The target is an archaeal DUF371 domain-containing protein, or possibly one domain of it. Its site consists mostly of loops, with charged, polar and aromatic side chains, and was paired with a 78-residue helical minibinder. Every structure and binding outcome described here was computed rather than measured.

Target sequence: MEITIVGTGHKNINATHKTTLEITKEPYLTPTGDCIVGINIDKSMVDFSEEIREKIRSSDKIIVEIIVGDLKETIVGKGHKDLILNHPTDIVIRKSNFICPRTLIINADKSANDLNREIVERLKKGENLIFKIIIL

Starting binder sequence: SRRRRYRRRLRRTAREARRIARRFRREGIDPKKDENAKEEHDDTLGYFLRLKDLLLLAGDTDDLGDEDAAYNELASFQ

Computed backbone of the complex, before any changes:
């Protein structure tokens, strides 16, 4: 099962946050948002079907692919039974176990700081990103 | 409107910050020594600062005294 989300880059994407990575529907970004790697996303967790939410909650392995042009970053984490998965604007990947309404997956092996800097430079130039959620 | 949405989210986040700070005091939680508490602390403060930036970028100059006080209450746990 696979969900595809499309967003845009922004000149203020620094991608320096050490424990999280975020994409958001918000069209504005300041440097304070150091976990954000994509803005203007076309759908958020509020748009998930309940079937998708249940698949995420029950999965021990979820793969997130971040694709910018011909470059790809792969992030692996897991779901949890307590994930809410209905936030209207924000989607957050966490290295930790912390669950809040914005959390998509926990125990991720990468955060914003771990992204390939070539991907980050292209995002800073305004290139689009594809955010794929692959539920195993 | 955008300003109203950001201000509403900021107020909600400020109330949450106060609840967290008071729980930390009541239960003797030190977020520097509890990994989940640290994440909750840092995430709430970071979201507050992001919303404050977005609100100011939207041109809202209204008084944030109560919201900033709530932020500082949680931030005091460093």

The site included target loop residues E26, Y28, T30, H87, S96, F98 and R102, and strand residues T24, D90 and R94. All changes were made in the binder, each variant being built on the running best, initially the starting sequence.

## Variant 1: Y6R/L54P

Computational assessment placed Y6R/L54P below the running best. In helix 1, Y6 had hydrogen-bonded to and packed against target E26, whereas arginine only grazed target Y28. Proline at position 54 still met Y28 but may have strained helix 2.

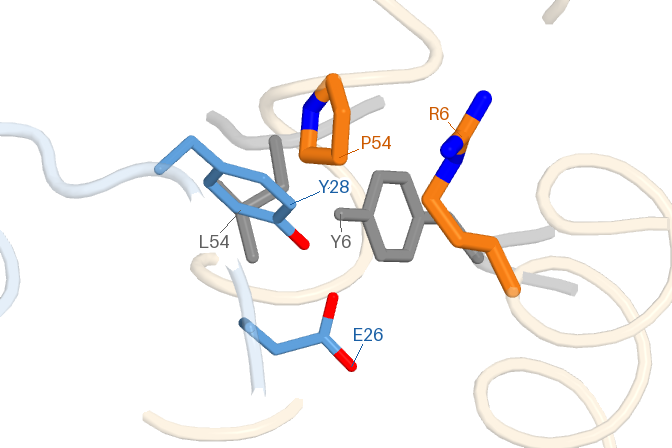
Y6R/L54P near target E26 and Y28, with old side chains gray, new ones orange and target residues blue. Dashes in these pictures mark polar contacts in a single prediction; only those that persist from model to model count as bonds in the text.

## Variant 2: Y6R/T61V

Y6R/T61V was predicted to disfavor binding. Here R6 formed a salt bridge with target E26, while loop position 61 made no stable contact with either side chain. Both Y6R variants lost the packing of binder R2 on target Y28, and charge pairing may have been a poor substitute for a ring against E26.

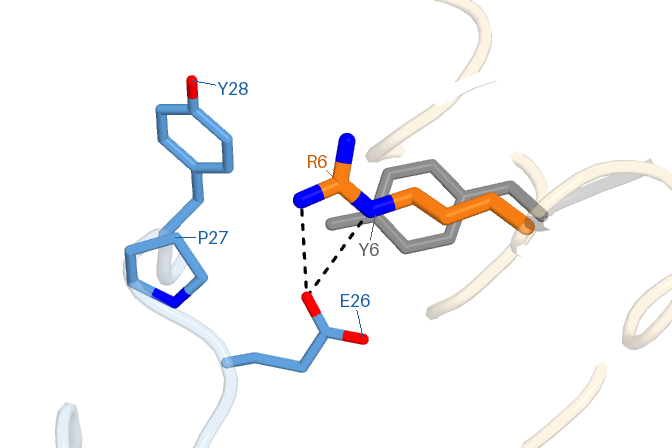
Y6R with target E26, P27 and Y28.

## Variant 3: N36W/E40I

Relative to the running best, N36W/E40I gave a much poorer predicted binder. In helix 2, tryptophan only brushed target N97, as asparagine had, and isoleucine retained the packing of E40 on target F98. These similar contacts did not explain the large decline.

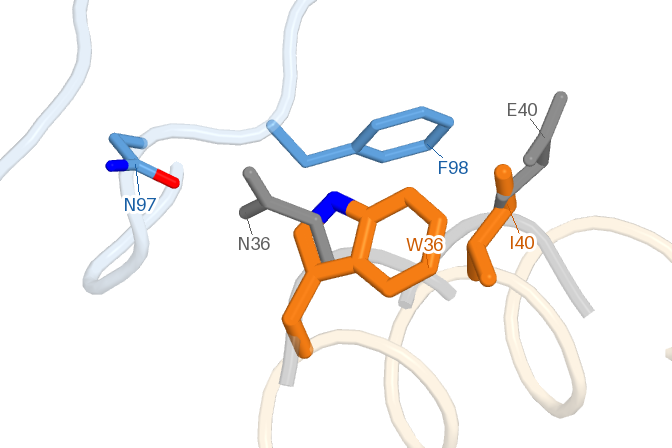
N36W/E40I beside target N97 and F98.

## Variant 4: R2K/R50K

The R2K/R50K form performed worse than the running best in the prediction. In helix 1, K2 lost the hydrogen bond and packing that arginine had made with target Y28. In helix 2, K50 kept its salt bridge to target E22 and added one to D90, which apparently did not compensate.

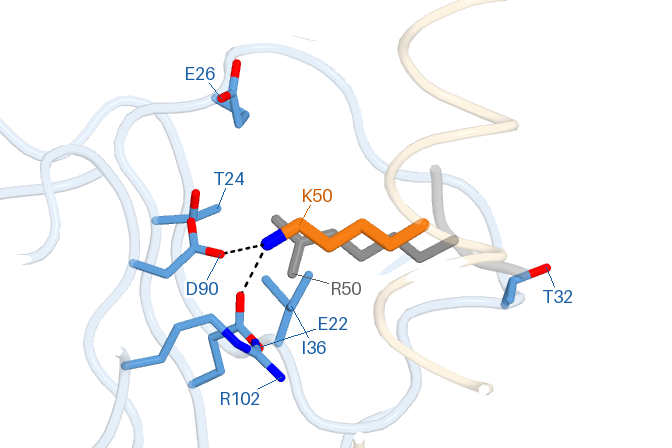
R50K among target E22, T24, E26, D90 and R102.

## Variant 5: E39Y/D53L

With E39Y/D53L, predicted binding fell steeply. In helix 2, E39 had formed a salt bridge with target R94, hydrogen-bonded to S96 and packed on F98, while D53 had hydrogen-bonded to target T30 and T32. The variant could not be placed reliably, perhaps because neither replacement could reproduce those polar interactions.

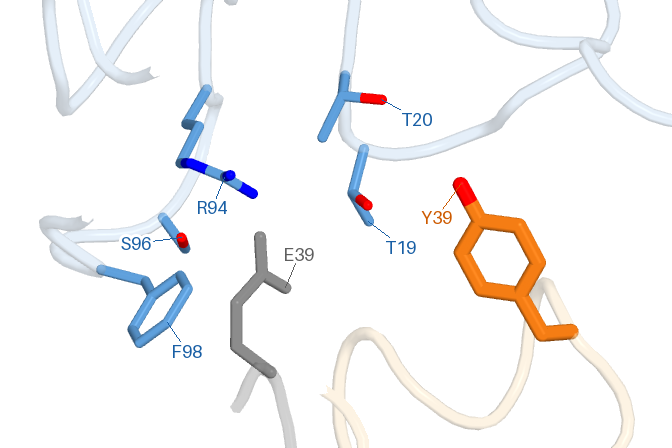
E39Y, laid onto the earlier design's pose, near target R94, S96 and F98.

## Variant 6: Y6H/E39N

Y6H/E39N was expected to leave the binder far less able to bind. Histidine preserved the hydrogen bond and packing with target E26. The shorter, neutral N39 still lay against target F98 but lost R94 and S96, making it the likelier cause.

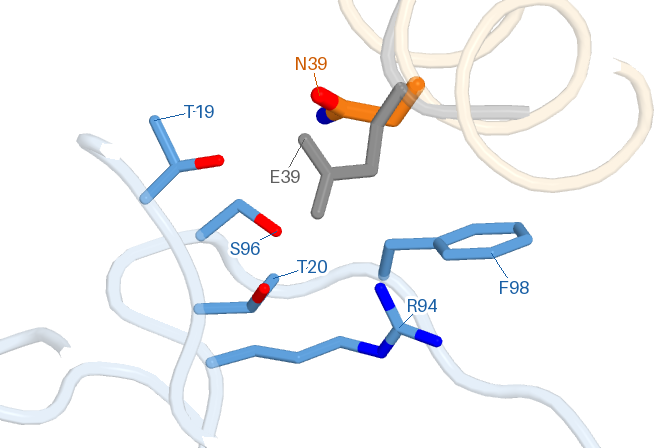
E39N with target R94, S96 and F98.

## Variant 7: R9L/L57F

The calculation placed R9L/L57F above the running best. In helix 1, L9 gave up a salt bridge to target E26, and binder R5 formed one instead. In helix 2, L57 had only skimmed target T30, whereas the larger phenylalanine packed against P27 and Y28, plausibly burying more nonpolar surface.

Binder R50 also lost its salt bridge to target E22, left the vicinity of the like-charged R102 and hydrogen-bonded to the Y28 backbone. Both changes were carried forward, their separate contributions unresolved.

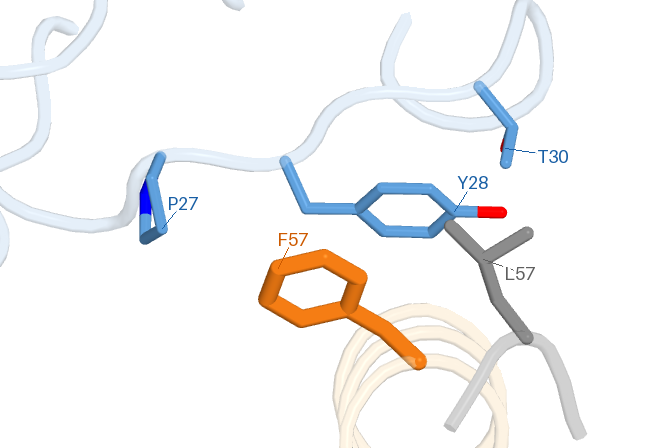
L57F beside target P27, Y28 and T30.

## Variant 8: E40D/D53I

E40D/D53I strongly disfavored binding in the model, which found no dependable arrangement of the complex. E40 had rested on target F98, and D53 had hydrogen-bonded to target T30. Aspartate may have been too short for the former role, and isoleucine offered no polar group for the latter.

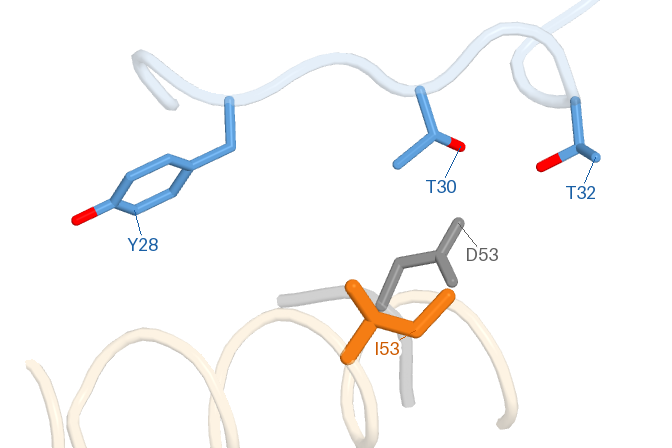
D53I near target Y28, T30 and T32.

## Variant 9: N36T/E39L

N36T/E39L produced a much poorer predicted binder than the running best. Threonine lost only a marginal contact with target N97. Leucine lost the interactions of E39 with target R94 and F98 and merely grazed S96, again suggesting a need for the carboxylate.

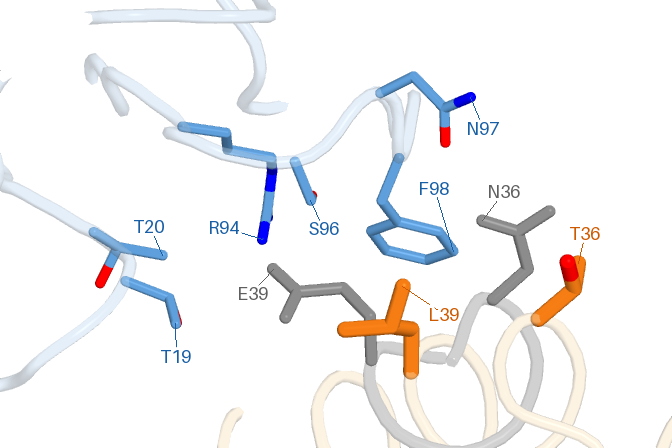
N36T/E39L with target R94, S96, N97 and F98.

## Variant 10: Y6H/D53Q

The Y6H/D53Q form was computed to perform better than the running best. H6 maintained the contacts of tyrosine with target E26. Q53 traded the hydrogen bond to target T30 for light contact with Y28, T30 and T32. Binder R5 gained packing on target P88 and T89, while F57 lost P27.

The contacts offered no clear explanation, although a neutral amide may cost less than a carboxylate to shield from water. Both changes were carried forward.

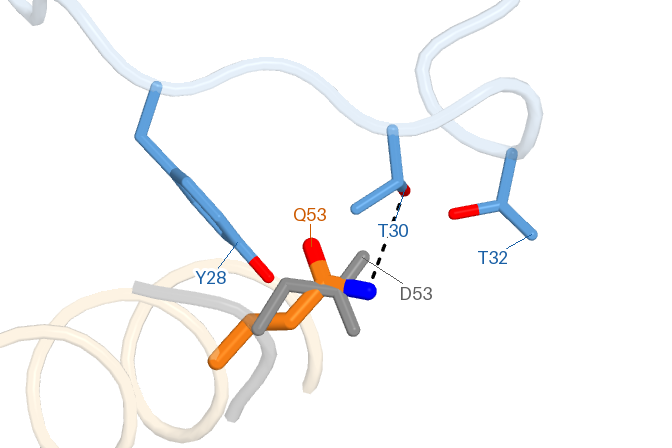
D53Q beside target Y28, T30 and T32.

## Variant 11: L9R/Q53D

On applying L9R/Q53D, which restored two starting residues, predicted binding dropped sharply. R9 exchanged the packing that leucine now made on target H87 for a salt bridge to E26 and a hydrogen bond to T89, and D53 regained its bond to target T30. These gains may have been outweighed as binder R5 lost target P88 and T89, binder Y47 lost target H87, and binder R50 again approached target R102.

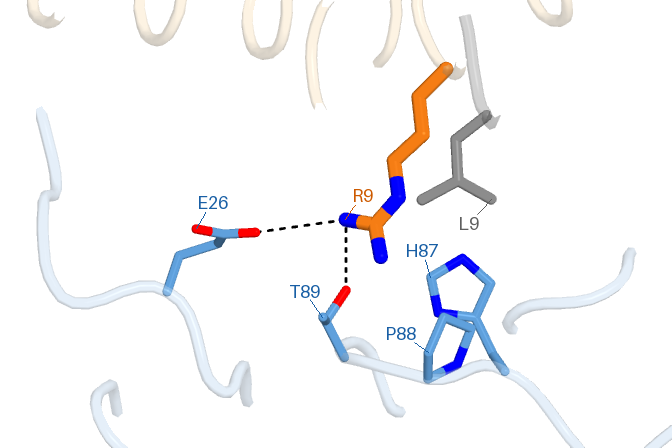
L9R with target E26, H87, P88 and T89.

## Variant 12: E40Y/D43Y

E40Y/D43Y was expected to leave the binder far less able to bind, and its placement was uncertain. Both original helix 2 residues had packed on target F98, and D43 had formed salt bridges with R94 and R102. The bulky tyrosines removed negative charge from this basic patch and may also have crowded it.

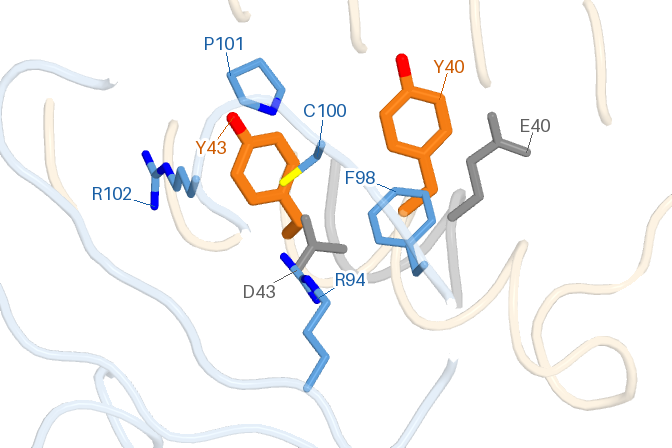
E40Y/D43Y near target R94, F98 and R102.

## Variant 13: R50L/L54I

Modelling placed R50L/L54I far below the running best. L50 lacked both the hydrogen bond of arginine to the target Y28 backbone and its packing on I36. The β-branched I54 kept target Y28 but lost E26, and binder F57 lost Y28, suggesting a general loosening along this loop.

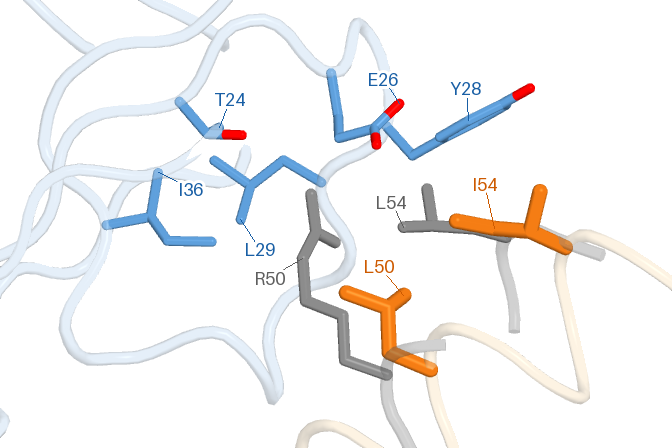
R50L/L54I with target E26, Y28, L29 and I36.

## Variant 14: E39V/E40L

E39V/E40L was predicted to disfavor binding strongly. Both new side chains packed on target F98, but valine could form neither the salt bridge to R94 nor the hydrogen bond to S96. Nonpolar contact alone appeared insufficient here.

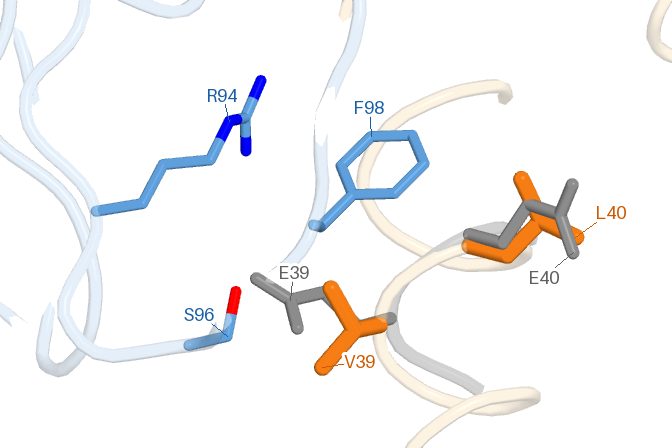
E39V/E40L beside target R94, S96 and F98.

## Variant 15: R2Y/Y47K

R2Y/Y47K made the design a much poorer predicted binder. Position 2 lost only a faint contact with target E26. In helix 2, K47 replaced the hydrogen bond of tyrosine to target H87 with salt bridges to E26 and D90, but brought positive charge close to R102. Binder R50 also gained salt bridges, yet lost its backbone bond to target Y28, and binder H6 lost E26. The new charge pairs seemingly displaced more useful contacts.

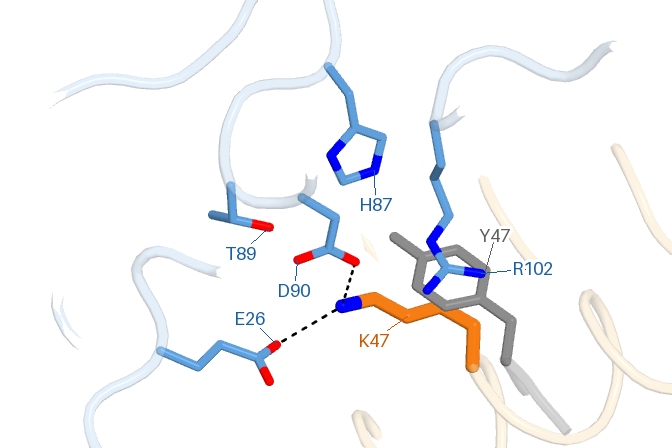
Y47K among target E26, H87, D90 and R102.

## Variant 16: E39D/E40D

The E39D/E40D form performed far worse than the running best computationally, with no reliable binding geometry. Both charges were retained on side chains one methylene shorter. Reach toward target R94, S96 and F98 may therefore have mattered, as may the lower helix propensity of aspartate.

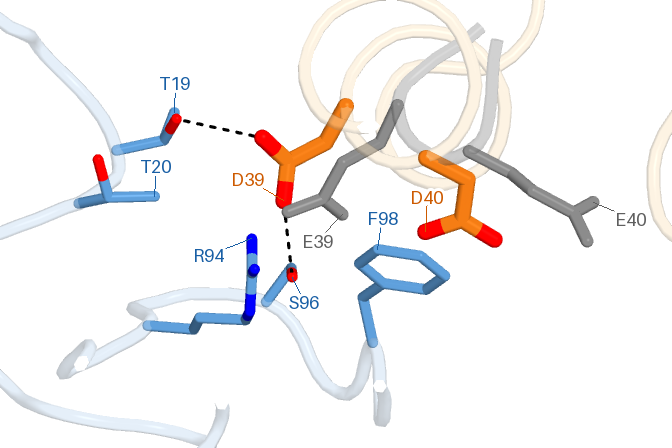
E39D/E40D near target R94, S96 and F98.

## Variant 17: N36L/Y47Q

With N36L/Y47Q, predicted binding went down. Leucine gained packing on target F98, and glutamine still lay against target R102. However, Q47 lacked the hydrogen bond to target H87, and binder R50 lost target I36. As in variant 15, the longer phenolic side chain seemed better suited to position 47.

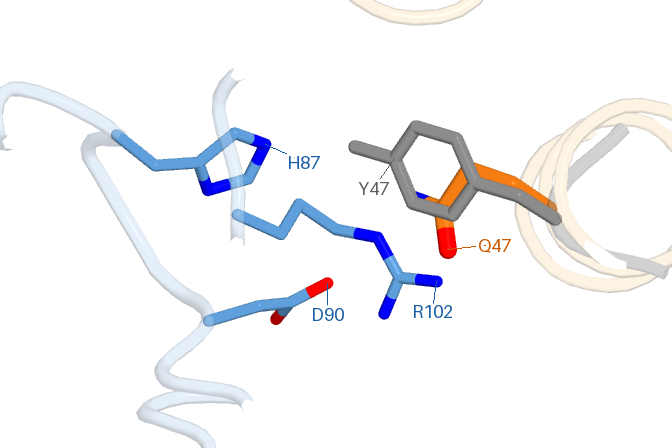
Y47Q with target H87, D90 and R102.

## Variant 18: D43I/F57I

D43I/F57I was expected to leave the binder much less able to bind, and no trustworthy complex emerged. The changes removed both the carboxylate pairing with target R94 and R102 and the ring packing against target Y28. Either loss could have been responsible.

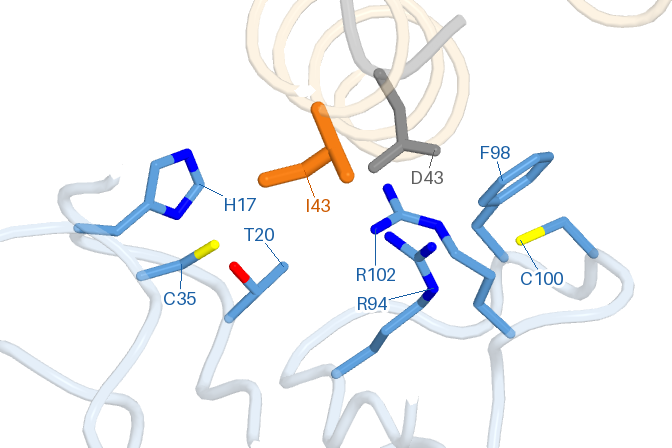
D43I near target R94, F98 and R102.

## Variant 19: R22Q/Q53D

The prediction placed R22Q/Q53D below the running best. Position 22 in helix 1 had no lasting target contact before or after. D53 brushed target Y28, T30 and T32 as glutamine had, while binder R5 lost target T89. The contacts explained little, but the result agreed with variants 10 and 11 in suggesting a preference for glutamine.

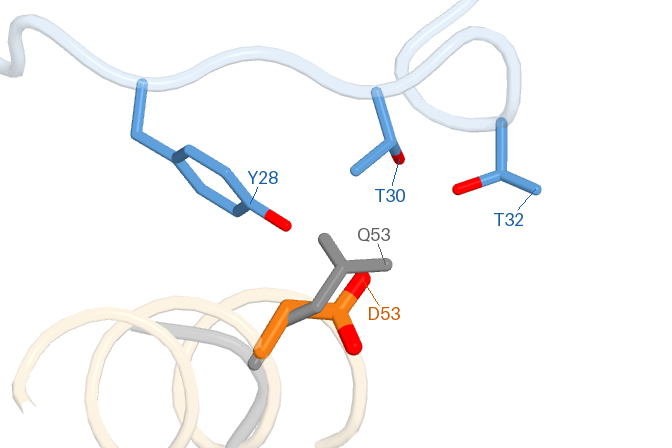
Q53D beside target Y28, T30 and T32.

## The final design and the preferences of the site

Variant 10, carrying Y6H/R9L/D53Q/L57F, was the best design overall. It was predicted to bind better than the starting sequence, with a confidently modelled interface.

Final binder sequence: SRRRRHRRLLRRTAREARRIARRFRREGIDPKKDENAKEEHDDTLGYFLRLKQLLLFAGDTDDLGDEDAAYNELASFQ

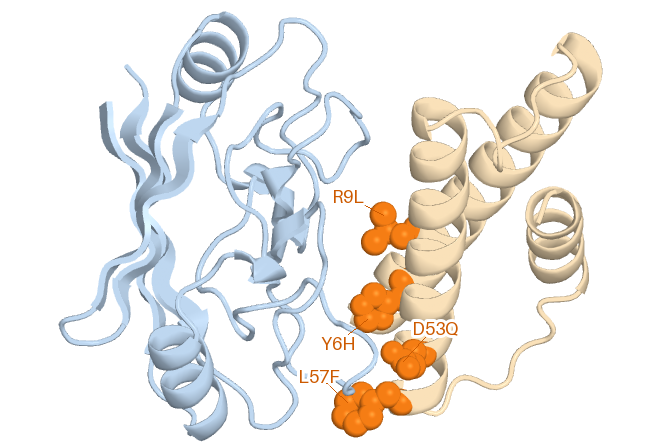
The final complex, with the target pale blue, the binder pale orange and side chains differing from the start as orange spheres.

Because changes came in pairs, preferences at single positions remained inferences. The predictions most consistently favored binder E39, E40 and D43 facing the basic and aromatic patch of target R94, F98 and R102. Every variant altering one of them fared far worse, including those that kept the charge by shortening glutamate to aspartate.

Along the target loop containing E26 and Y28, the predictions favored a hydrogen-bonding ring at binder position 6, arginine at 50 reaching the backbone, a polar residue at 53 (preferably glutamine), leucine at 54 and phenylalanine at 57. Against target H87, P88 and T89, they favored packing from binder R5 and L9, with binder Y47 hydrogen-bonded to H87.

The predictions argued against nonpolar or shortened replacements in the acidic cluster, aliphatic residues at position 53, lysine at 47 beside target R102, and extra salt bridges gained at the expense of existing packing and hydrogen bonds.